Designing a minibinder against CutA

A tyrosine, offering both an aromatic ring and a hydroxyl, stood out from a helix of the target, the divalent-cation tolerance protein CutA from Burkholderiales. All structures and binding outcomes here came from computation, and none was measured.

Target sequence: MDDDVLLVMTNVPNLTVAKTVSRYLVGQGMAACVNIQPGVKSYYRWEGVIRQANETTLLVKTTRERYADVEAAIKALSPYDLPEIVALPVEQGLPAYLEWVRAETRAVTVIQTKK

Starting binder, 88 residues: SLAALLRAGSVEPLYSKEETMEVIRRYGPEFAGEFREFLEINSGIIRAFLDVLVALLKEAAPEERRDIFEKYEGKISRIRAARERAAQ

Here is the predicted structure of the unmutated complex.
């Protein structure tokens, strides 16, 4: 369903970039919450070479309705040429918490109040 | 998409305009005129790009700074061009 809660994961190079992206996503109503996990070691193969990096992980709580906006914002703001962006559906959660996520990320509907 | 980003509302930036320009002048004075023009665009996404730029410049080695400036010049210029096309 469009209001299904998603956990979106991405990495950025440092804490200040993480704060910038998080403030943008939450401030735009694209995410209800972003958790910032500094001190992440990444180990990967790139262009045939095994590499390591120190990164900061963002855990973005959003909805299926807003995923495309979140992805676009991360792609735009990330300094990486190929940002890591993956989404996991939230199978279960505290109902009040999940409803809070839906409420905070619901796309603004133009309410034409006729009085 | 760029259209969605252009329609996004304002977000309070991490750095003031003055703080942003101080960092830019310190680390890349040859870029200062152009980035001052970018700051005058009233756009939340451009201010977010500039916040990321400042963050990267503060941690970068001196030899990395030109590439960072050029990358963000390119990113913001594409947004400005898209805004101009959307106004047509």
């Amino acid at each position: 369903m469009d209001d299904d809660v998603l956990l979106v994961m991405t990495n950025v190079p440092n804490l200040t970039v993480a704060k910038t992206v998080s403030r943008y996503l939450v401030g735009q109503g694209m995410a209800a919450c972003v958790n910032i996990q500094p001190g992440v070691k990444s180990y990967y193969r790139w262009e045939g070479v095994i590499r390591q990096a120190n990164e900061t992980t963002l855990l973005v709580k959003t909805t299926r309705e807003r995923y495309a906006d979140v992805e676009a914002a991360i792609k735009a703001l990330s300094p990486y040429d190929l940002p890591e962006i993956v989404a996991l559906p939230v199978e279960q959660g505290l109902p009040a918490y999940l409803e809070w996520v839906r409420a905070e990320t619901r796309a603004v509907t133009v309410i034409q109040t006729k009085k | 998409s760029l259209a969605a980003l252009l329609r996004a509302g304002s977000v309070e930036p991490l750095y003031s305009k003055e703080e942003t320009m101080e960092v830019i002048r310190r680390y890349g004075p040859e870029f200062a005129g152009e980035f001052r023009e970018f700051l005058e665009i009233n756009s939340g996404i451009i201010r977010a790009f500039l916040d990321v730029l400042v963050a990267l410049l503060k941690e970068a080695a001196p030899e990395e700074r030109r590439d960072i400036f050029e990358k963000y010049e390119g990113k913001i210029s594409r947004i400005r061009a898209a805004r101009e096309r959307a106004a047509q």

That tyrosine, target Tyr24, lay against binder Val11, Ile45 and Ala48. Below, residues belong to the binder unless marked as the target's. Each variant was made from, and compared with, the best design so far, called the parent sequence.

1. Ala8Asp, Ser10Tyr and Tyr72Glu came together. Loop residues Ala8 and Ser10 had grazed target Gln28, Ala8 also brushing target Tyr24, while Tyr72 in helix 5 had skimmed target residues 77 to 79. The set was predicted to enhance affinity greatly and became the parent sequence. Asp8 hydrogen-bonded to target Tyr24, Tyr10 stayed peripheral, and Glu72 held no lasting contact. A carboxylate suits a tyrosine hydroxyl, but this variant could not apportion the credit.

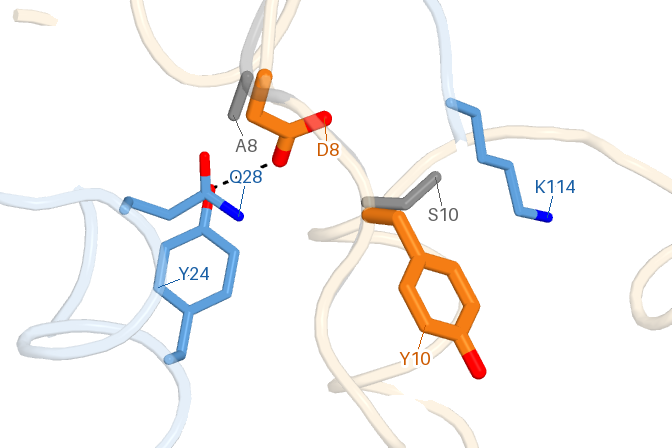
Ala8Asp and Ser10Tyr, with old side chains gray and new ones orange, beside target Tyr24, Gln28 and Lys114 in blue. The close-ups each come from a single predicted structure, whose polar contacts are dashed; the text goes by what most predictions agree on, which may be fewer bonds.

2. Consider Ala4Gly, Leu56Val and Lys75Arg. Ala4 in helix 1 had rested on target Asp69, Leu56 in helix 4 had met target Pro79, and Lys75 in helix 5 had hydrogen-bonded to the target backbone at Ala76 and Ser78. Predicted affinity was sharply lowered, and the set was dropped. Gly4 lost its contact, while Val56 and Arg75 kept theirs. Glycine may have loosened the helix, though any of the three could have contributed.

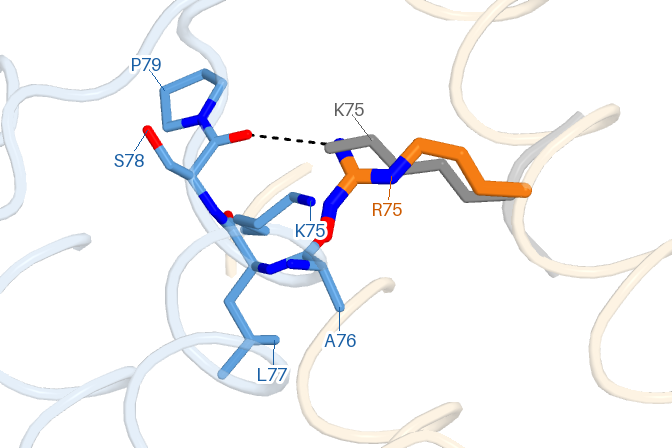
Lys75Arg beside the target stretch from Lys75 to Pro79.

3. Leu56Ile, at the leucine lying against target Pro79, seemed to leave computed affinity intact and was not adopted. Ile56 met the same proline, suggesting that either hydrophobic isomer could cover it.

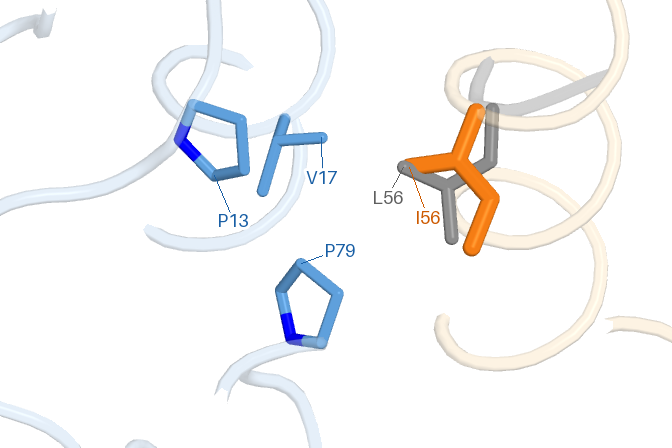
Leu56Ile with target Pro13, Val17 and Pro79.

4. Glu72Tyr, which replaced a glutamate lacking a stable target partner, was predicted to enhance affinity and was carried forward. The restored tyrosine brushed target Leu77 and Pro79, and Lys71 regained a hydrogen bond to the backbone of that proline. The ring may have steadied this edge of the interface. By implication, the first variant's gain came from Asp8, Tyr10 or both.

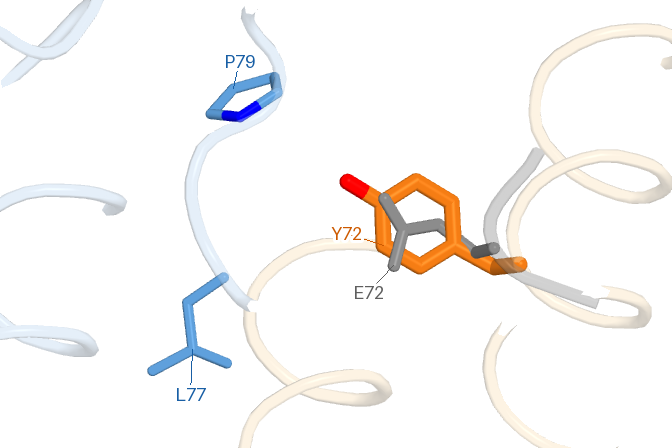
Glu72Tyr with target Leu77 and Pro79.

5. Consider Ile45Phe, in helix 4, where isoleucine had sat against target Tyr24 and Leu77. Modelled affinity was lowered, so Ile45 stayed. The phenylalanine kept both partners and added target Ala76, but Ser1 lost its hydrogen bonds to target Ala68 and Asp69. The larger ring perhaps shifted how the binder sat.

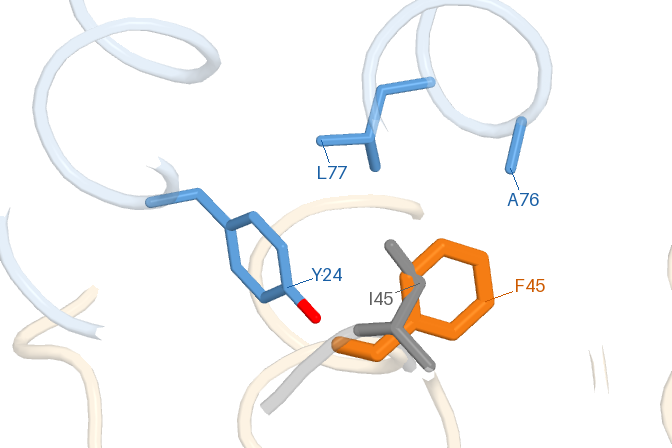
Ile45Phe with target Tyr24, Ala76 and Leu77.

6. Glu73Leu, at a helix 5 position without persistent target contact, seemed to leave predicted affinity unchanged and was set aside. Leucine did not engage the target either, which probably explains the indifference.

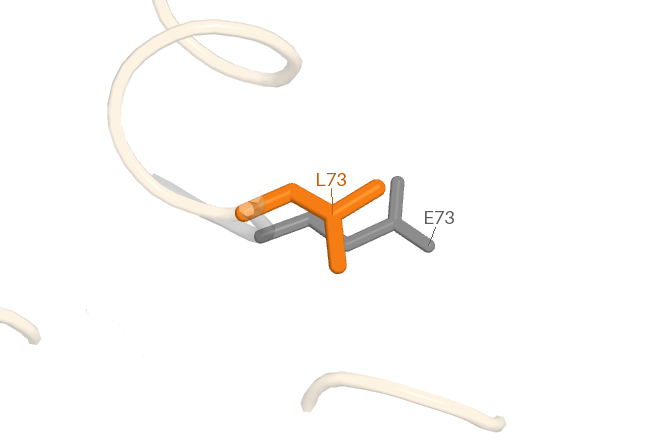
Glu73Leu, with no target residue near enough to draw.

7. Lys75Met, which replaced the lysine bonded to the backbone of target Ala76, was predicted to reduce affinity greatly and was discarded. Methionine still touched that alanine but could not donate a hydrogen bond to its carbonyl, a likely cause of the loss.

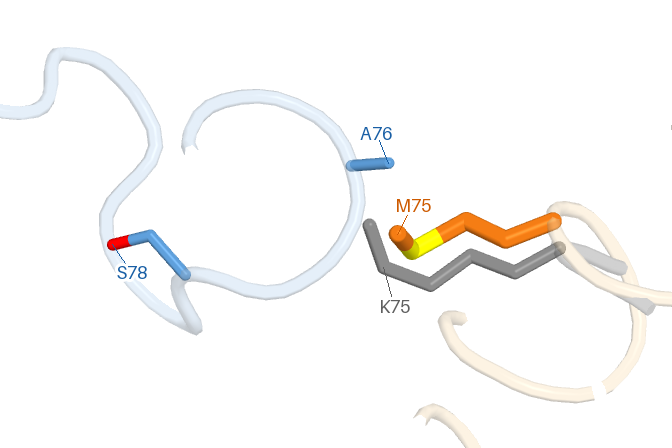
Lys75Met with target Ala76 and Ser78.

8. Consider Lys71Asp, in helix 5, where lysine had hydrogen-bonded to the backbone of target Pro79. Expected affinity fell steeply, and the parent sequence stood. Asp71 found no steady partner, and hydrogen bonds from Ser1 and Asp8 also disappeared. The short, acidic side chain could not replace the donor and may have been repelled by nearby target Asp81.

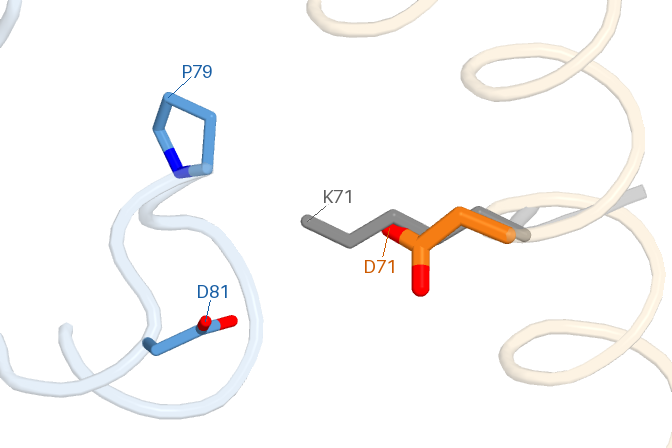
Lys71Asp with target Pro79 and Asp81.

9. Leu14Ala, at a loop leucine spanning target Lys19, Thr20 and Arg23, seemed to diminish computed affinity and was not kept. Alanine only grazed the latter two. Leucine had probably supplied the reach needed to cover the carbon portions of these polar side chains.

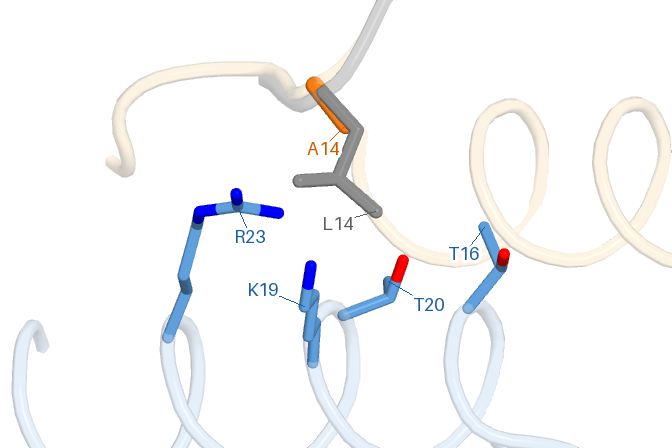
Leu14Ala with target Thr16, Lys19, Thr20 and Arg23.

10. Val11Ala changed a loop valine nestled against target Arg23, Tyr24, Gly27 and Gln28. It was predicted to reduce affinity, and valine remained. Ala11 made no lasting contact, and the hydrogen bonds from Asp8 to target Tyr24 and from the Gly9 backbone to target Gln28 vanished. Valine apparently helped position the whole loop.

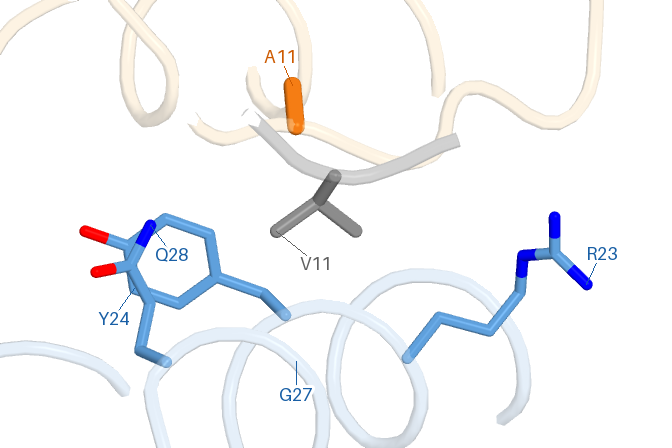
Val11Ala with target Arg23, Tyr24, Gly27 and Gln28.

11. Consider Tyr15Phe, at a loop tyrosine leaning on target Thr16. Predicted affinity was greatly lowered, and the mutation was dropped. Phenylalanine touched the same threonine, so the contacts did not explain why the hydroxyl mattered.

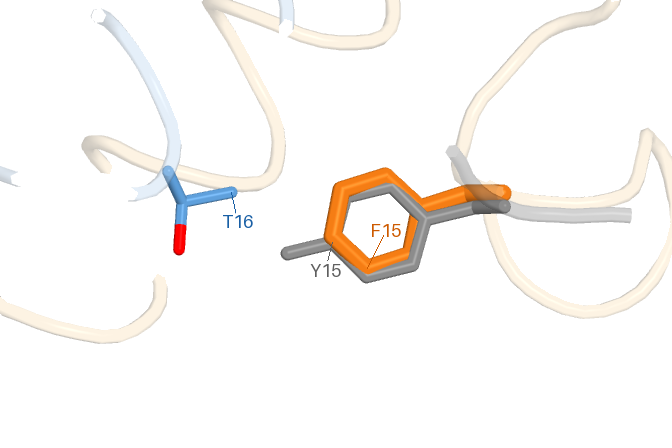
Tyr15Phe with target Thr16.

12. Phe49Asn, at a helix 4 ring lying on target Ala76 and Leu77, seemed to enhance modelled affinity and entered the parent sequence. Asn49 hydrogen-bonded to the backbone of target Ala76, Ile45 reached that alanine too, and Lys75 gained a bond to the backbone of target Ser78. Removing the bulky ring may have let its neighbours settle closer.

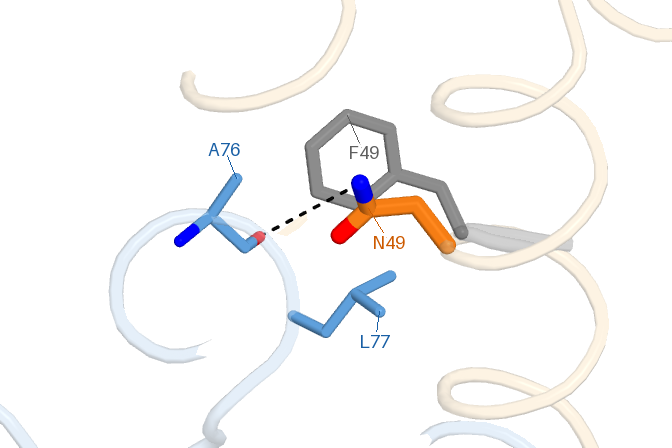
Phe49Asn with target Ala76 and Leu77.

13. Asn49Met, replacing the asparagine bonded to the backbone of target Ala76, was predicted to enhance affinity and was retained. Methionine traded that bond for packing against the same alanine, while Val52, Leu56 and Lys71 gained packing with target Leu77, Val17 and Pro79, respectively. The hydrogen bond was evidently dispensable, and a flexible nonpolar chain may have fitted better than either an amide or a rigid ring.

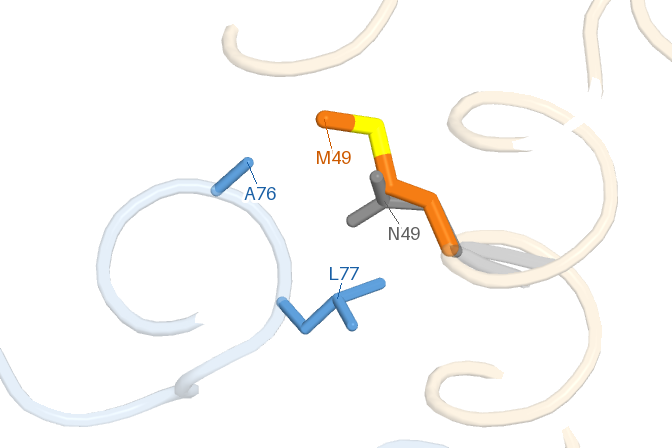
Asn49Met with target Ala76 and Leu77.

14. Consider Leu2Ile, in helix 1, where leucine had only skimmed target Ala72. Computed affinity was neither clearly raised nor lowered, and Leu2 stayed. Isoleucine was equally marginal, so branching probably mattered little there.

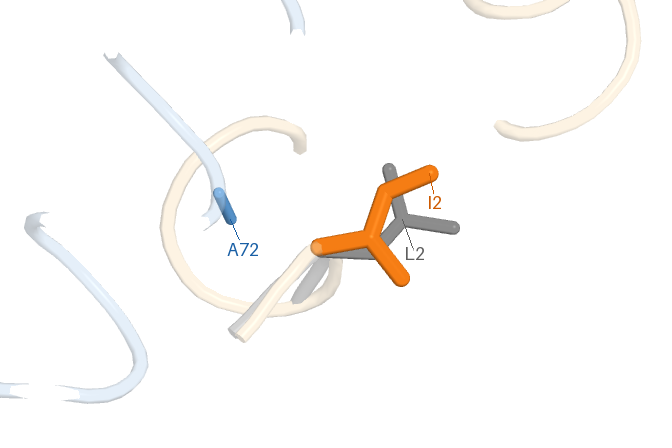
Leu2Ile with target Ala72.

15. Ala4Val, at the alanine resting on target Asp69, seemed to leave predicted affinity intact and was not adopted. Valine additionally reached target Met30, but Ser1 lost a hydrogen bond to target Asp69 and Asp8 slipped off target Gln28. Gains and losses may have cancelled.

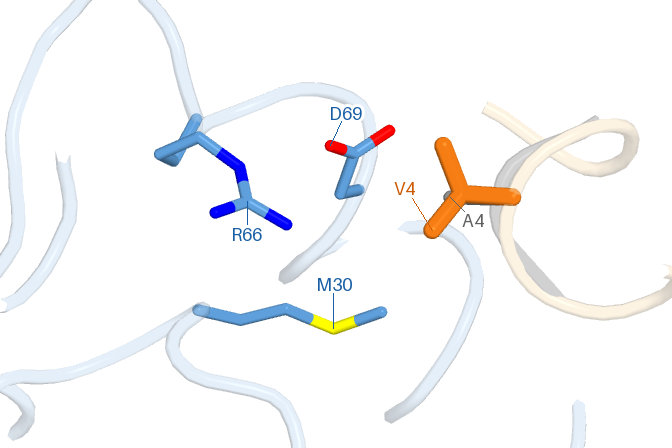
Ala4Val with target Met30, Arg66 and Asp69.

16. Leu5Val, Asp8Ile and Leu56Ile were combined. Leu5 in helix 1 had contacted target Tyr24, Ala72 and Ala73; Asp8 had bonded to that tyrosine and touched target Gln28; Leu56 had covered target Val17 and Pro79. The variant was predicted to reduce affinity greatly and was discarded. Val5 and Ile8 both lost target Tyr24, and Ile56 lost target Val17. Since Leu56Ile alone had been neutral in an earlier parent sequence, the changes around the tyrosine were the likelier cause.

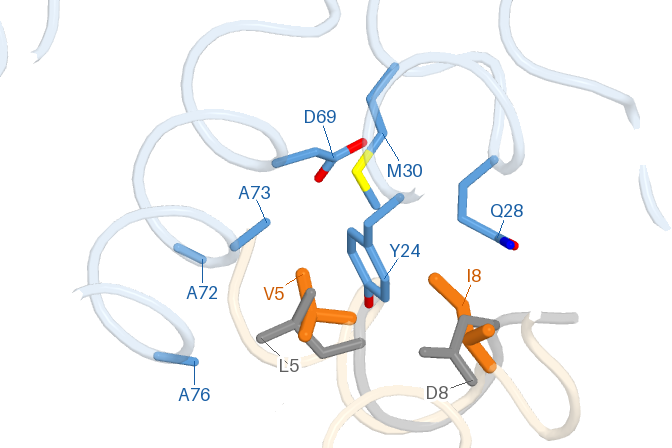
Leu5Val and Asp8Ile with target residues including Tyr24, Gln28, Ala72 and Ala73.

17. Consider Leu5Ala, Asp8Ala and Lys71Thr. Leu5 and Asp8 had both engaged target Tyr24, while Lys71 had bonded to the backbone of target Pro79 and formed a salt bridge with target Asp81. Modelled affinity was sharply lowered, and the parent sequence stood. Ala5 lost steady contact, Ala8 and Thr71 only grazed the target, and Ser1 lost its hydrogen bonds. The shorter side chains probably loosened both ends of the interface, though their shares could not be separated.

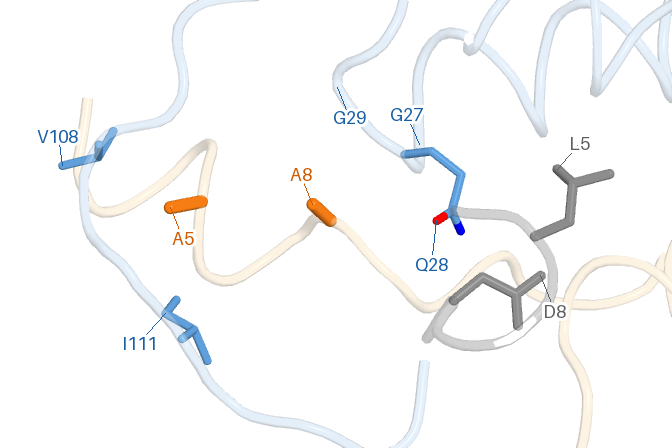
Leu5Ala and Asp8Ala, with the old binder laid onto the new pose, near target Gly27, Gln28, Gly29, Val108 and Ile111.

The best design overall was variant 13, carrying Ala8Asp, Ser10Tyr and Phe49Met. It was predicted to bind far better than the starting binder, with a confidently modelled interface.

Final sequence: SLAALLRDGYVEPLYSKEETMEVIRRYGPEFAGEFREFLEINSGIIRAMLDVLVALLKEAAPEERRDIFEKYEGKISRIRAARERAAQ

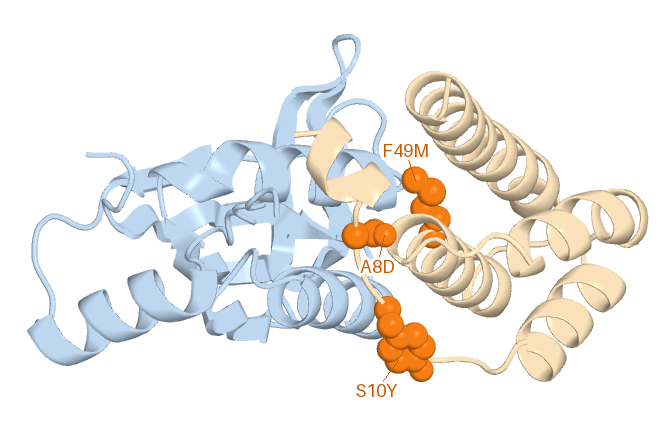
The whole final complex, with the target pale blue, the binder pale orange and the side chains that differ from the start as orange spheres.

Around target Tyr24, the predictions favored aliphatic side chains of particular sizes: valine at 11, isoleucine at 45 and leucine nearby at 14. Leucine at 5 and a hydrogen-bonding aspartate at 8 also appeared preferred, although they, like Tyr10, were tested only in combinations. Along target residues 76 to 81, the predictions favored lysines at 71 and 75 as donors to backbone carbonyls, tyrosine at 72, flexible methionine at 49, and leucine or isoleucine at 56. They also favored keeping Tyr15, for reasons the contacts left open. They disfavored phenylalanine at 45 or 49, acidic residues at 71 or 72, loss of the donor at 75, and trimming the loop's hydrophobic side chains to alanine.